Sequence variants of a minibinder against a thioredoxin family protein

The target is a thioredoxin family protein from Actinomycetota.

Target sequence: MNAQASPEPAAPAPTGARPPRLAGLEQPGLVFFFDPASGRCRRVEGFLAQVLQRRRNHRTFKLYRVDRDARPELAQRFGIEAVPALAVLEGKQVRARLEEPRGCQDIERFLAPWLH

Starting binder sequence: SNAAATAGLTAAERAGYRETMLPLLQFRMRDLRRDYAASGSRRERRELMEMYREVRQEYLDVRAQ

Co-folded model of the target and the binder:
Amino acid sequence: MNAQASPEPAAPAPTGARPPRLAGLEQPGLVFFFDPASGRCRRVEGFLAQVLQRRRNHRTFKLYRVDRDARPELAQRFGIEAVPALAVLEGKQVRARLEEPRGCQDIERFLAPWLH
Amino acid sequence: SNAAATAGLTAAERAGYRETMLPLLQFRMRDLRRDYAASGSRRERRELMEMYREVRQEYLDVRAQ
């Protein structure tokens, strides 16, 4: 049996994928900025969990949850003005930010470069 | 070029990394302790303890930089 006959595994790295050097980097961080009093933030956290579970991405990121009001200077360092928000860390760099996602689709599209 | 500017972090960038990562890791440790205390599952508590140990080690490593 030839495993390379499978439709998916033998393909070259997708053109939208991370460069091979980045693929060898430490597990990326995902920072979720929230307000604990906000129902909207709780809903978005649920959407994030669904996105990560659905595609077997529960280990894709080191997940950090930051109360924006407890540490506003941290949100400022990430350039976050509105919550709920997501930021991706690769190594020591903030690579991307998303403020006020509306649902799973927004989150999935934002995280797509890192998701399985 | 972004590779030259970011591949070898300056002393100021390394200090900024510590200032950012130490509070993130502290939040993570607090969340893990809270989840551990609230868990009714022995399997879940074991997994949380393992995660906590890993995060604590990362915290110590970053602090020592």
């Amino acid at each position: 049996m030839n495993a390379q006959a499978s439709p998916e595994p033998a393909a070259p790295a997708p053109t939208g994928a991370r460069p091979p050097r980045l693929a060898g980097l430490e597990q990326p961080g995902l920072v979720f900025f929230f307000d604990p009093a906000s129902g909207r933030c709780r809903r978005v956290e649920g959407f994030l969990a669904q996105v990560l579970q659905r595609r077997r991405n529960h280990r894709t990121f080191k997940l950090y949850r930051v109360d924006r009001d407890a540490r506003p200077e941290l949100a400022q360092r990430f350039g976050i003005e509105a919550v709920p928000a997501l930021a991706v860390l690769e190594g020591k760099q903030v690579r991307a930010r998303l403020e006020e996602p509306r649902g799973c689709q927004d989150i999935e599209r934002f995280l797509a470069p890192w998701l399985h | 070029s972004n590779a030259a500017a970011t591949a070898g972090l300056t002393a100021a960038e390394r200090a900024g990394y510590r200032e950012t990562m130490l509070p993130l890791l502290q939040f993570r440790m607090r969340d893990l302790r809270r989840d551990y205390a609230a868990s009714g599952s022995r399997r879940e508590r074991r997994e949380l303890m393992e995660m906590y140990r890993e995060v604590r080690q990362e915290y110590l490593d970053v602090r020592a930089q």

All structures and outcomes here come from a structure prediction model rather than from measurement, and real binding may differ.

(1) The binder swaps E19->A + D31->E alter two acidic residues in helix 1 of the starting design, the initial baseline. E19 has a backbone hydrogen bond to target R77, and D31 forms a salt bridge with target R65. The variant is a far poorer predicted binder and is discarded. The model cannot place it reliably, and this pair alone does not show which swap is responsible.

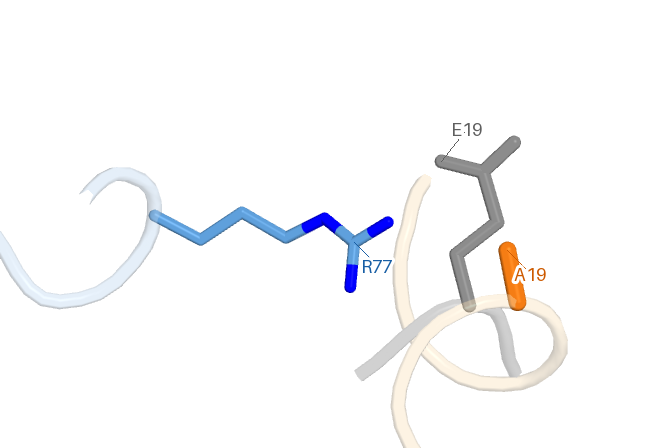
E19->A beside target R77, with the old side chain in gray, the new one in orange and target residues in blue. In every panel, a dashed line is a polar contact in that particular model; the description keeps to bonds found in a majority of the models.

(2) E19->Y + R28->L replaces the glutamate bonded to target R77 and an arginine lying against target Y64. Together the swaps are expected to reduce affinity sharply, so the baseline stands. No dependable pose emerges. Leucine may lack the reach to cover Y64, although the bulky new tyrosine could also interfere.

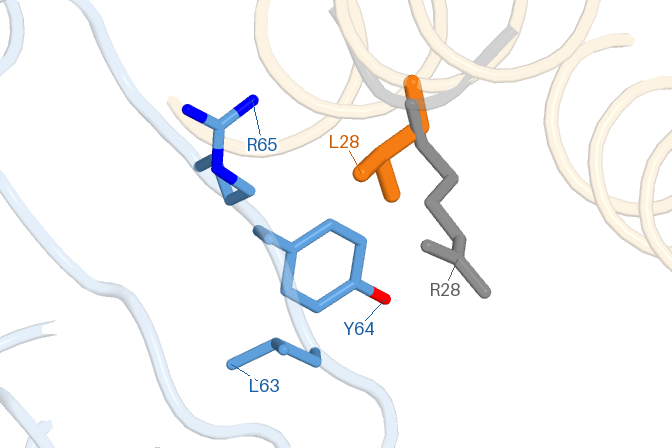
R28->L with target L63, Y64 and R65.

(3) In L9->A + E58->W, the original loop leucine rests on target K92, while the helix 2 glutamate only grazes target K62. By the model, this variant is much less likely to bind, and it is dropped. Its placement is uncertain; lost packing at K92 and lost charge pairing near K62 are both plausible causes.

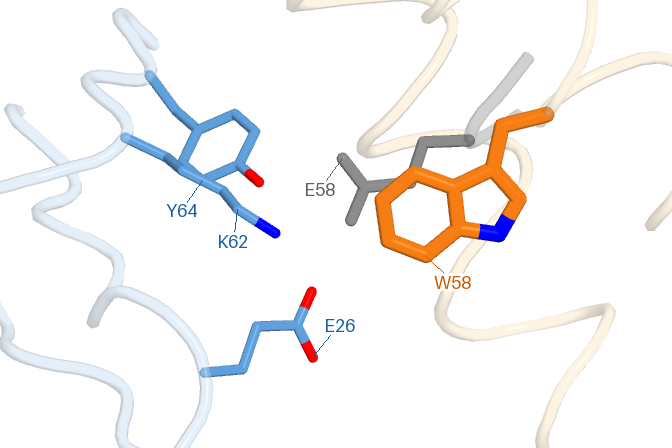
E58->W with target E26, K62 and Y64.

(4) Y17->R + R28->P changes residues that contact target K92 and Y64, respectively. The result is a much poorer predicted binder, which is not kept and has no well-defined pose. Proline probably disrupts helix 1, since it cannot donate a backbone hydrogen bond, and the new arginine may repel K92.

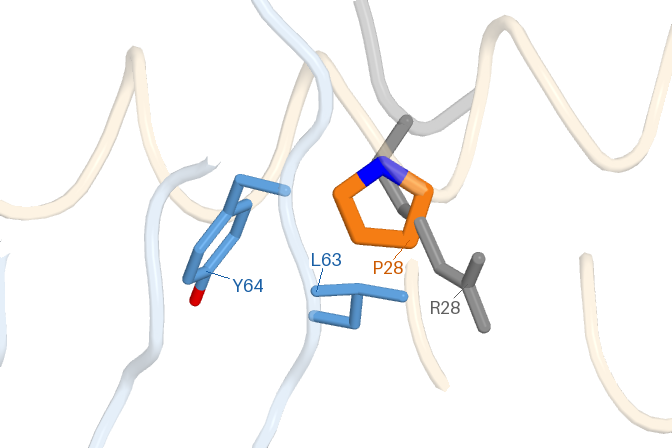
R28->P next to target L63 and Y64.

(5) L24->W + R28->I acts on a leucine nestled among target V31, Y64, L74 and F78, and on the arginine that shares Y64. Predicted affinity falls steeply, leaving the baseline in place. The model finds no convincing complex. Tryptophan may be too large for this hydrophobic patch, but the loss of R28 could matter as much.

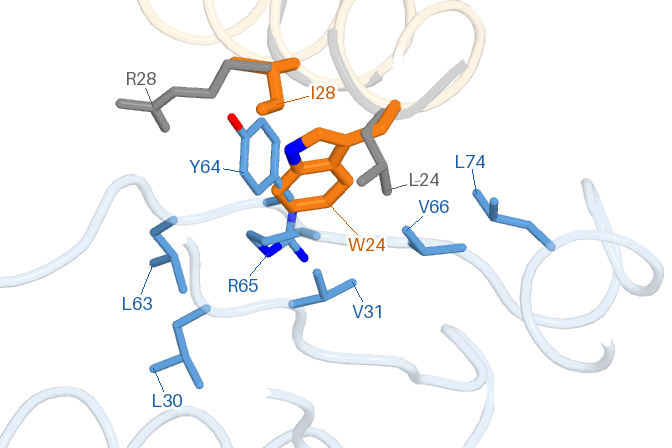
L24->W + R28->I among target residues including V31, Y64 and L74.

(6) E19->A is made alone, at the residue with a backbone hydrogen bond to target R77. This variant is a better predicted binder and becomes the baseline. The pose shifts, and A19 only brushes target L74 and R77. A small, helix-favoring residue may let the binder settle more comfortably. The comparison also implicates D31->E in variant 1, suggesting that side-chain length matters opposite target R65.

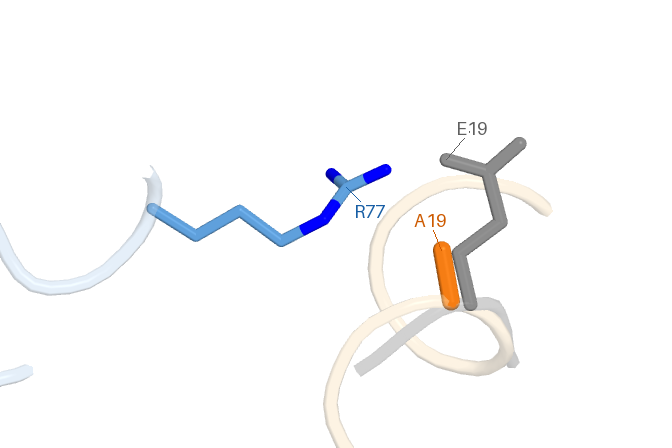
E19->A near target R77.

(7) E54->D + E58->W modifies helix 2, where E54 lightly touches target R18 and E58 now forms a salt bridge with target K62. The pair is expected to reduce affinity and is set aside. The binder docks differently: W58 lies against target E45, L63, Y64 and R65 and hydrogen-bonds to E45, while D54 skims R65. These contacts apparently do not compensate for losing the earlier pose and its salt bridge.

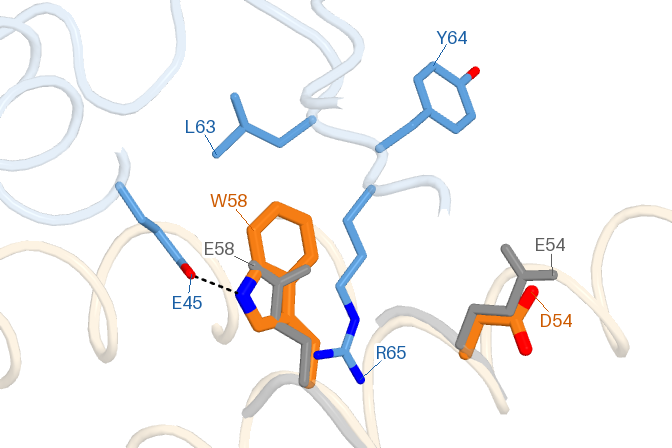
E54->D + E58->W with target E45, L63, Y64 and R65.

(8) F27->Y + E54->H adds a hydroxyl to the ring seated on target V66 and R71, and replaces the glutamate near target R18. The model rates binding as less likely, so neither swap is retained. In a shifted pose, Y27 keeps both partners and H54 has no lasting contact. Burying a hydroxyl or removing a negative charge could be costly, but the contacts do not settle the cause.

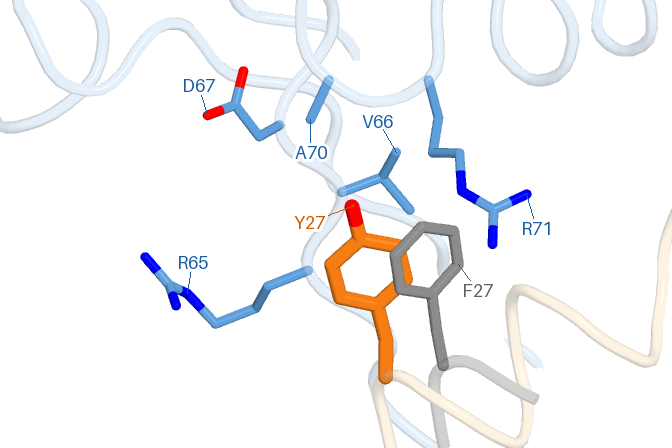
F27->Y with target residues including V66 and R71.

(9) L24->M + R53->W changes the leucine in the target's hydrophobic patch and an arginine that just reaches target A13. A large loss of affinity is predicted, and the baseline is unchanged. No trustworthy pose is obtained. Flexible methionine may fill the patch less snugly than branched leucine, or tryptophan may disturb the placement of helix 2.

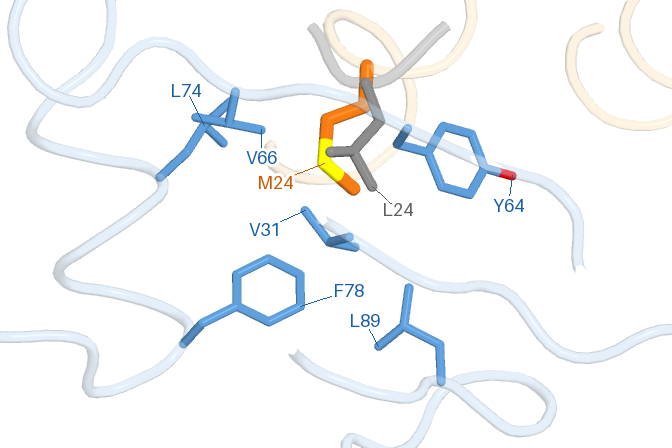
L24->M among target V31, Y64, V66, L74, F78 and L89.

(10) L24->W + Y52->W enlarges that same leucine and a tyrosine resting on target A13. This variant is far less likely to bind, by the model, and is rejected. It cannot be positioned with confidence. As in variant 5, crowding at position 24 is a reasonable explanation, although neither variant isolates it.

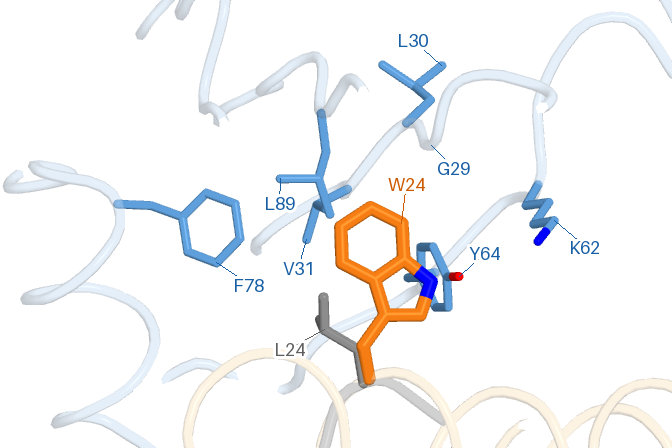
L24->W with target residues including V31, Y64, F78 and L89.

(11) L25->A + E58->Q trims a leucine at the edge of target Y64 and neutralizes the salt-bridge partner of target K62. It gives a poorer predicted binder and is not carried forward. The pose shifts, with A25 still marginal at Y64 and Q58 only grazing K62 and Y64. Because glutamine keeps the size of glutamate without its charge, the lost salt bridge is the likelier cause.

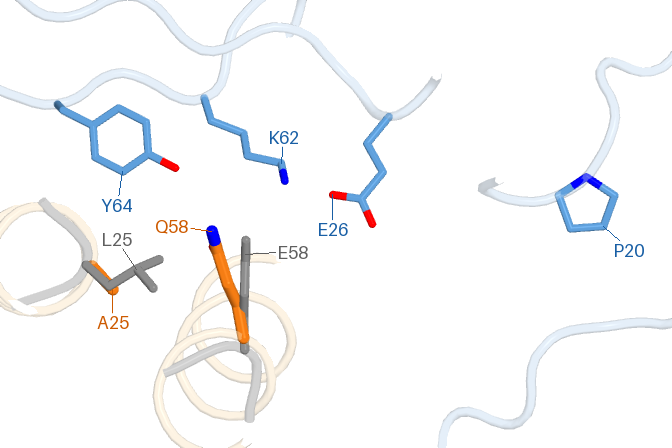
L25->A + E58->Q with target P20, E26, K62 and Y64.

(12) L9->K + E54->W replaces the leucine against target K92 and the glutamate faintly touching target R18. The swaps are expected to reduce affinity greatly, and both are dropped. With no reliable pose, the reason is tentative: lysine brings a like charge toward K92, while tryptophan removes an opposite charge near R18.

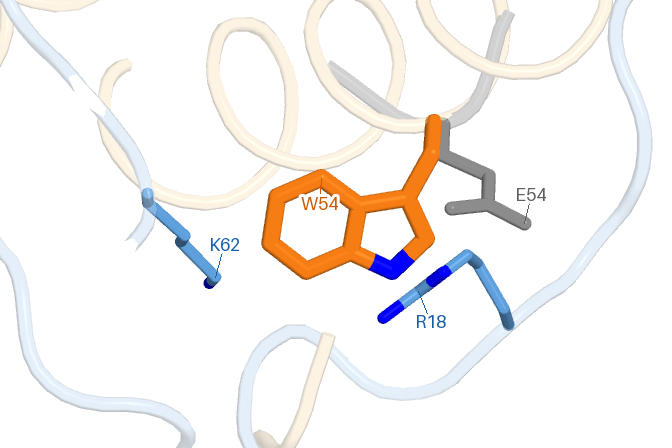
E54->W with target R18 and K62.

(13) Q26->I puts a hydrophobic side chain in place of a helix 1 glutamine that hydrogen-bonds to target R71. Predicted binding is about the same, and the baseline keeps Q26. The pose shifts and I26 has no consistent partner, which suggests that the hydrogen bond contributes little.

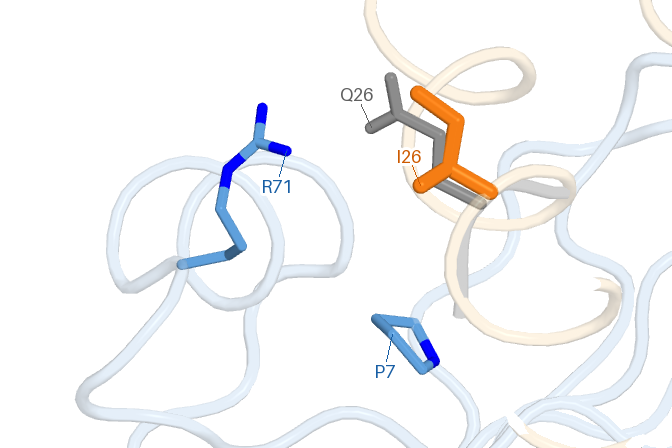
Q26->I with target P7 and R71.

(14) A19->V + R53->M alters two residues with only faint contacts, A19 to target L74 and R77, and R53 to target A13. The variant is a poorer predicted binder, so the baseline holds. In a shifted pose, V19 leans on R77 and regains the backbone hydrogen bond, while M53 meets target P14. The added contacts do not explain the decline; valine's low helix propensity may contribute.

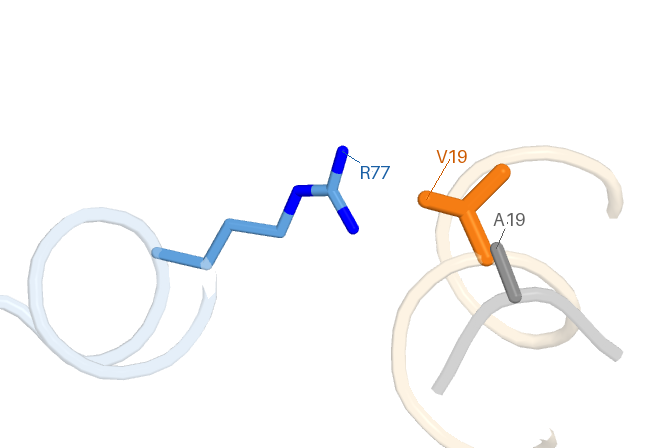
A19->V beside target R77.

(15) M51->E + V55->T makes two helix 2 positions more polar, neither having a persistent contact with the target. The pair is expected to enhance affinity and enters the baseline. The pose shifts, yet E51 and T55 also lack steady partners. Their contacts offer no explanation, and the effect may be indirect, perhaps through the arrangement of the helices.

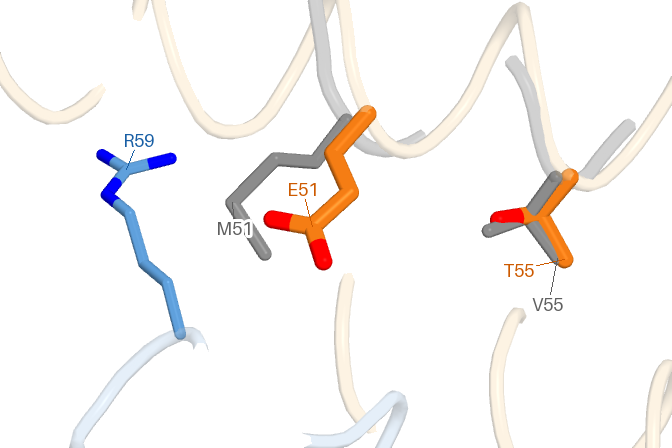
M51->E + V55->T with target R59.

(16) L25->M + E51->M replaces the leucine bordering target Y64 and restores methionine where E51 has no regular partner. By the model, this variant is more likely to bind, and it becomes the baseline. M51 now lies against target R59, M25 remains peripheral to Y64, and binder L24 loses its contact with target L74. Methionine packing along the arginine's aliphatic stem may help, though the contribution of M25 cannot be separated.

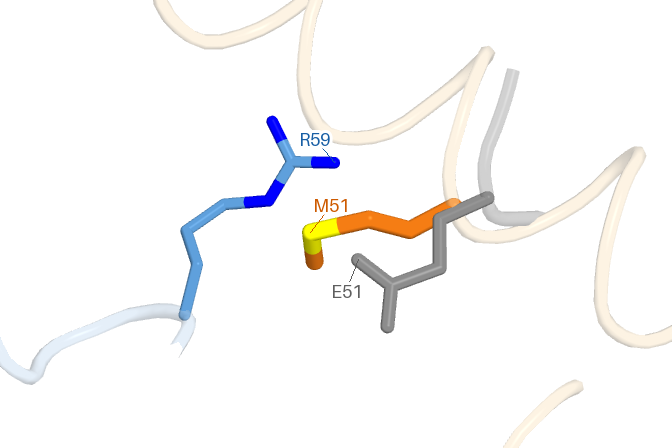
E51->M beside target R59.

(17) N2->H + F27->I changes a loop residue with no stable target contact and the phenylalanine on target V66 and R71. Expected affinity is essentially unchanged, and neither swap is adopted. H2 stays unengaged, while I27 loosely touches target R65, V66, R71 and L74. A nonpolar side chain may therefore suffice here without an aromatic ring.

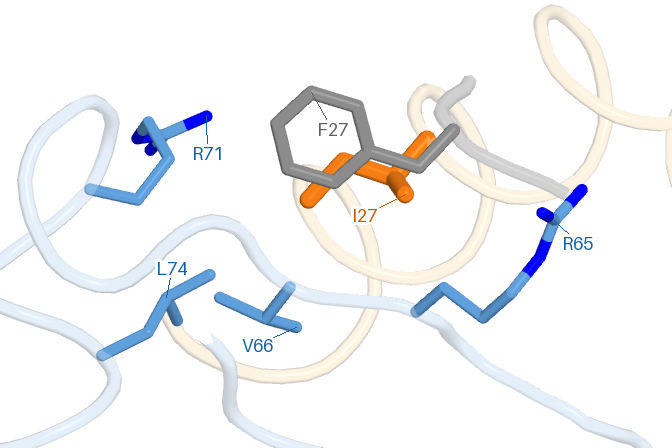
F27->I with target R65, V66, R71 and L74.

(18) A3->W + Y17->L enlarges a loop alanine that has no steady partner and replaces the tyrosine against target K92. The model finds binding about as likely as before, so the baseline is retained. W3 makes no lasting contact and L17 still meets K92. As the pose shifts, binder E47 gains a salt bridge to target R59 and binder M51 loses its packing there, changes that may offset each other.

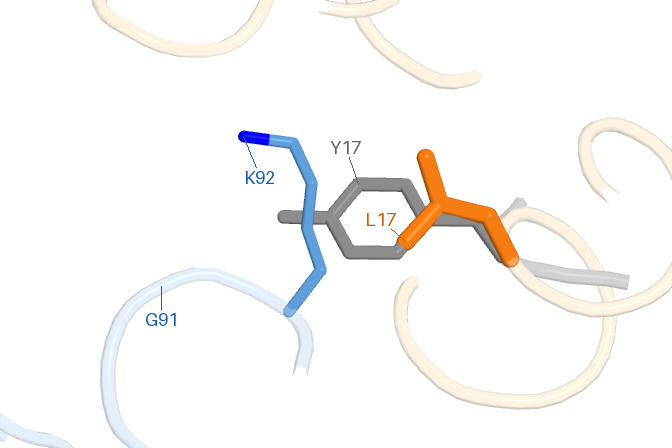
Y17->L with target G91 and K92.

The best design overall is variant 16, a far better predicted binder than the start, with a confidently modelled interface. It carries E19->A + L25->M + V55->T, with position 51 back at its original methionine.

Final binder sequence: SNAAATAGLTAAERAGYRATMLPLMQFRMRDLRRDYAASGSRRERRELMEMYRETRQEYLDVRAQ

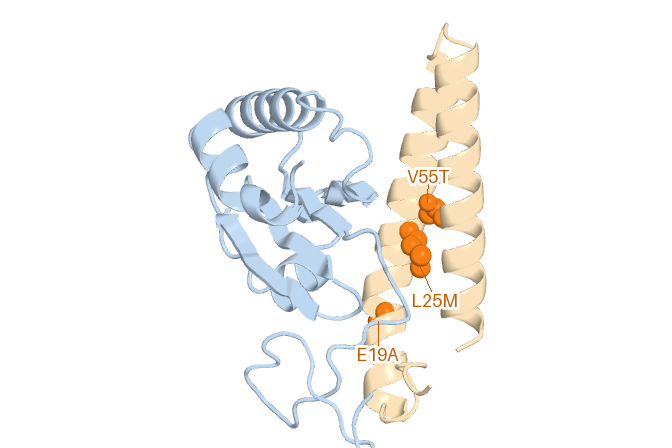
The final complex, with the target in pale blue, the binder in pale orange and side chains that differ from the start as orange spheres.

The predictions favor a binder whose first helix presents a largely nonpolar face. Binder L24 sits on target V31, Y64 and F78, flanked by T20 on target F78, M21 on target L89, P23 on target R71 and F27 on target V66 and R71. Binder L9 and Y17 cover target K92. Aliphatic replacements appear tolerated at positions 17 and 27, and alanine is the preferred residue of those tried at 19.

Around this face, the model favors acidic binder residues opposite the target's basic ones: D31 with R65, E50 with R59 and E58 with K62. Binder M51 adds packing at R59. The long side chain of binder R28 lies along target K62 and Y64, and this residue also hydrogen-bonds to the backbone of target L63.

The predictions argue against lengthening D31, removing the charge at E58, adding a hydroxyl to F27, or replacing L9, L24 or R28, although these cautions rest on paired swaps. They also give no support to adding bulk simply to gain contacts, since no variant with a new tryptophan improves predicted binding.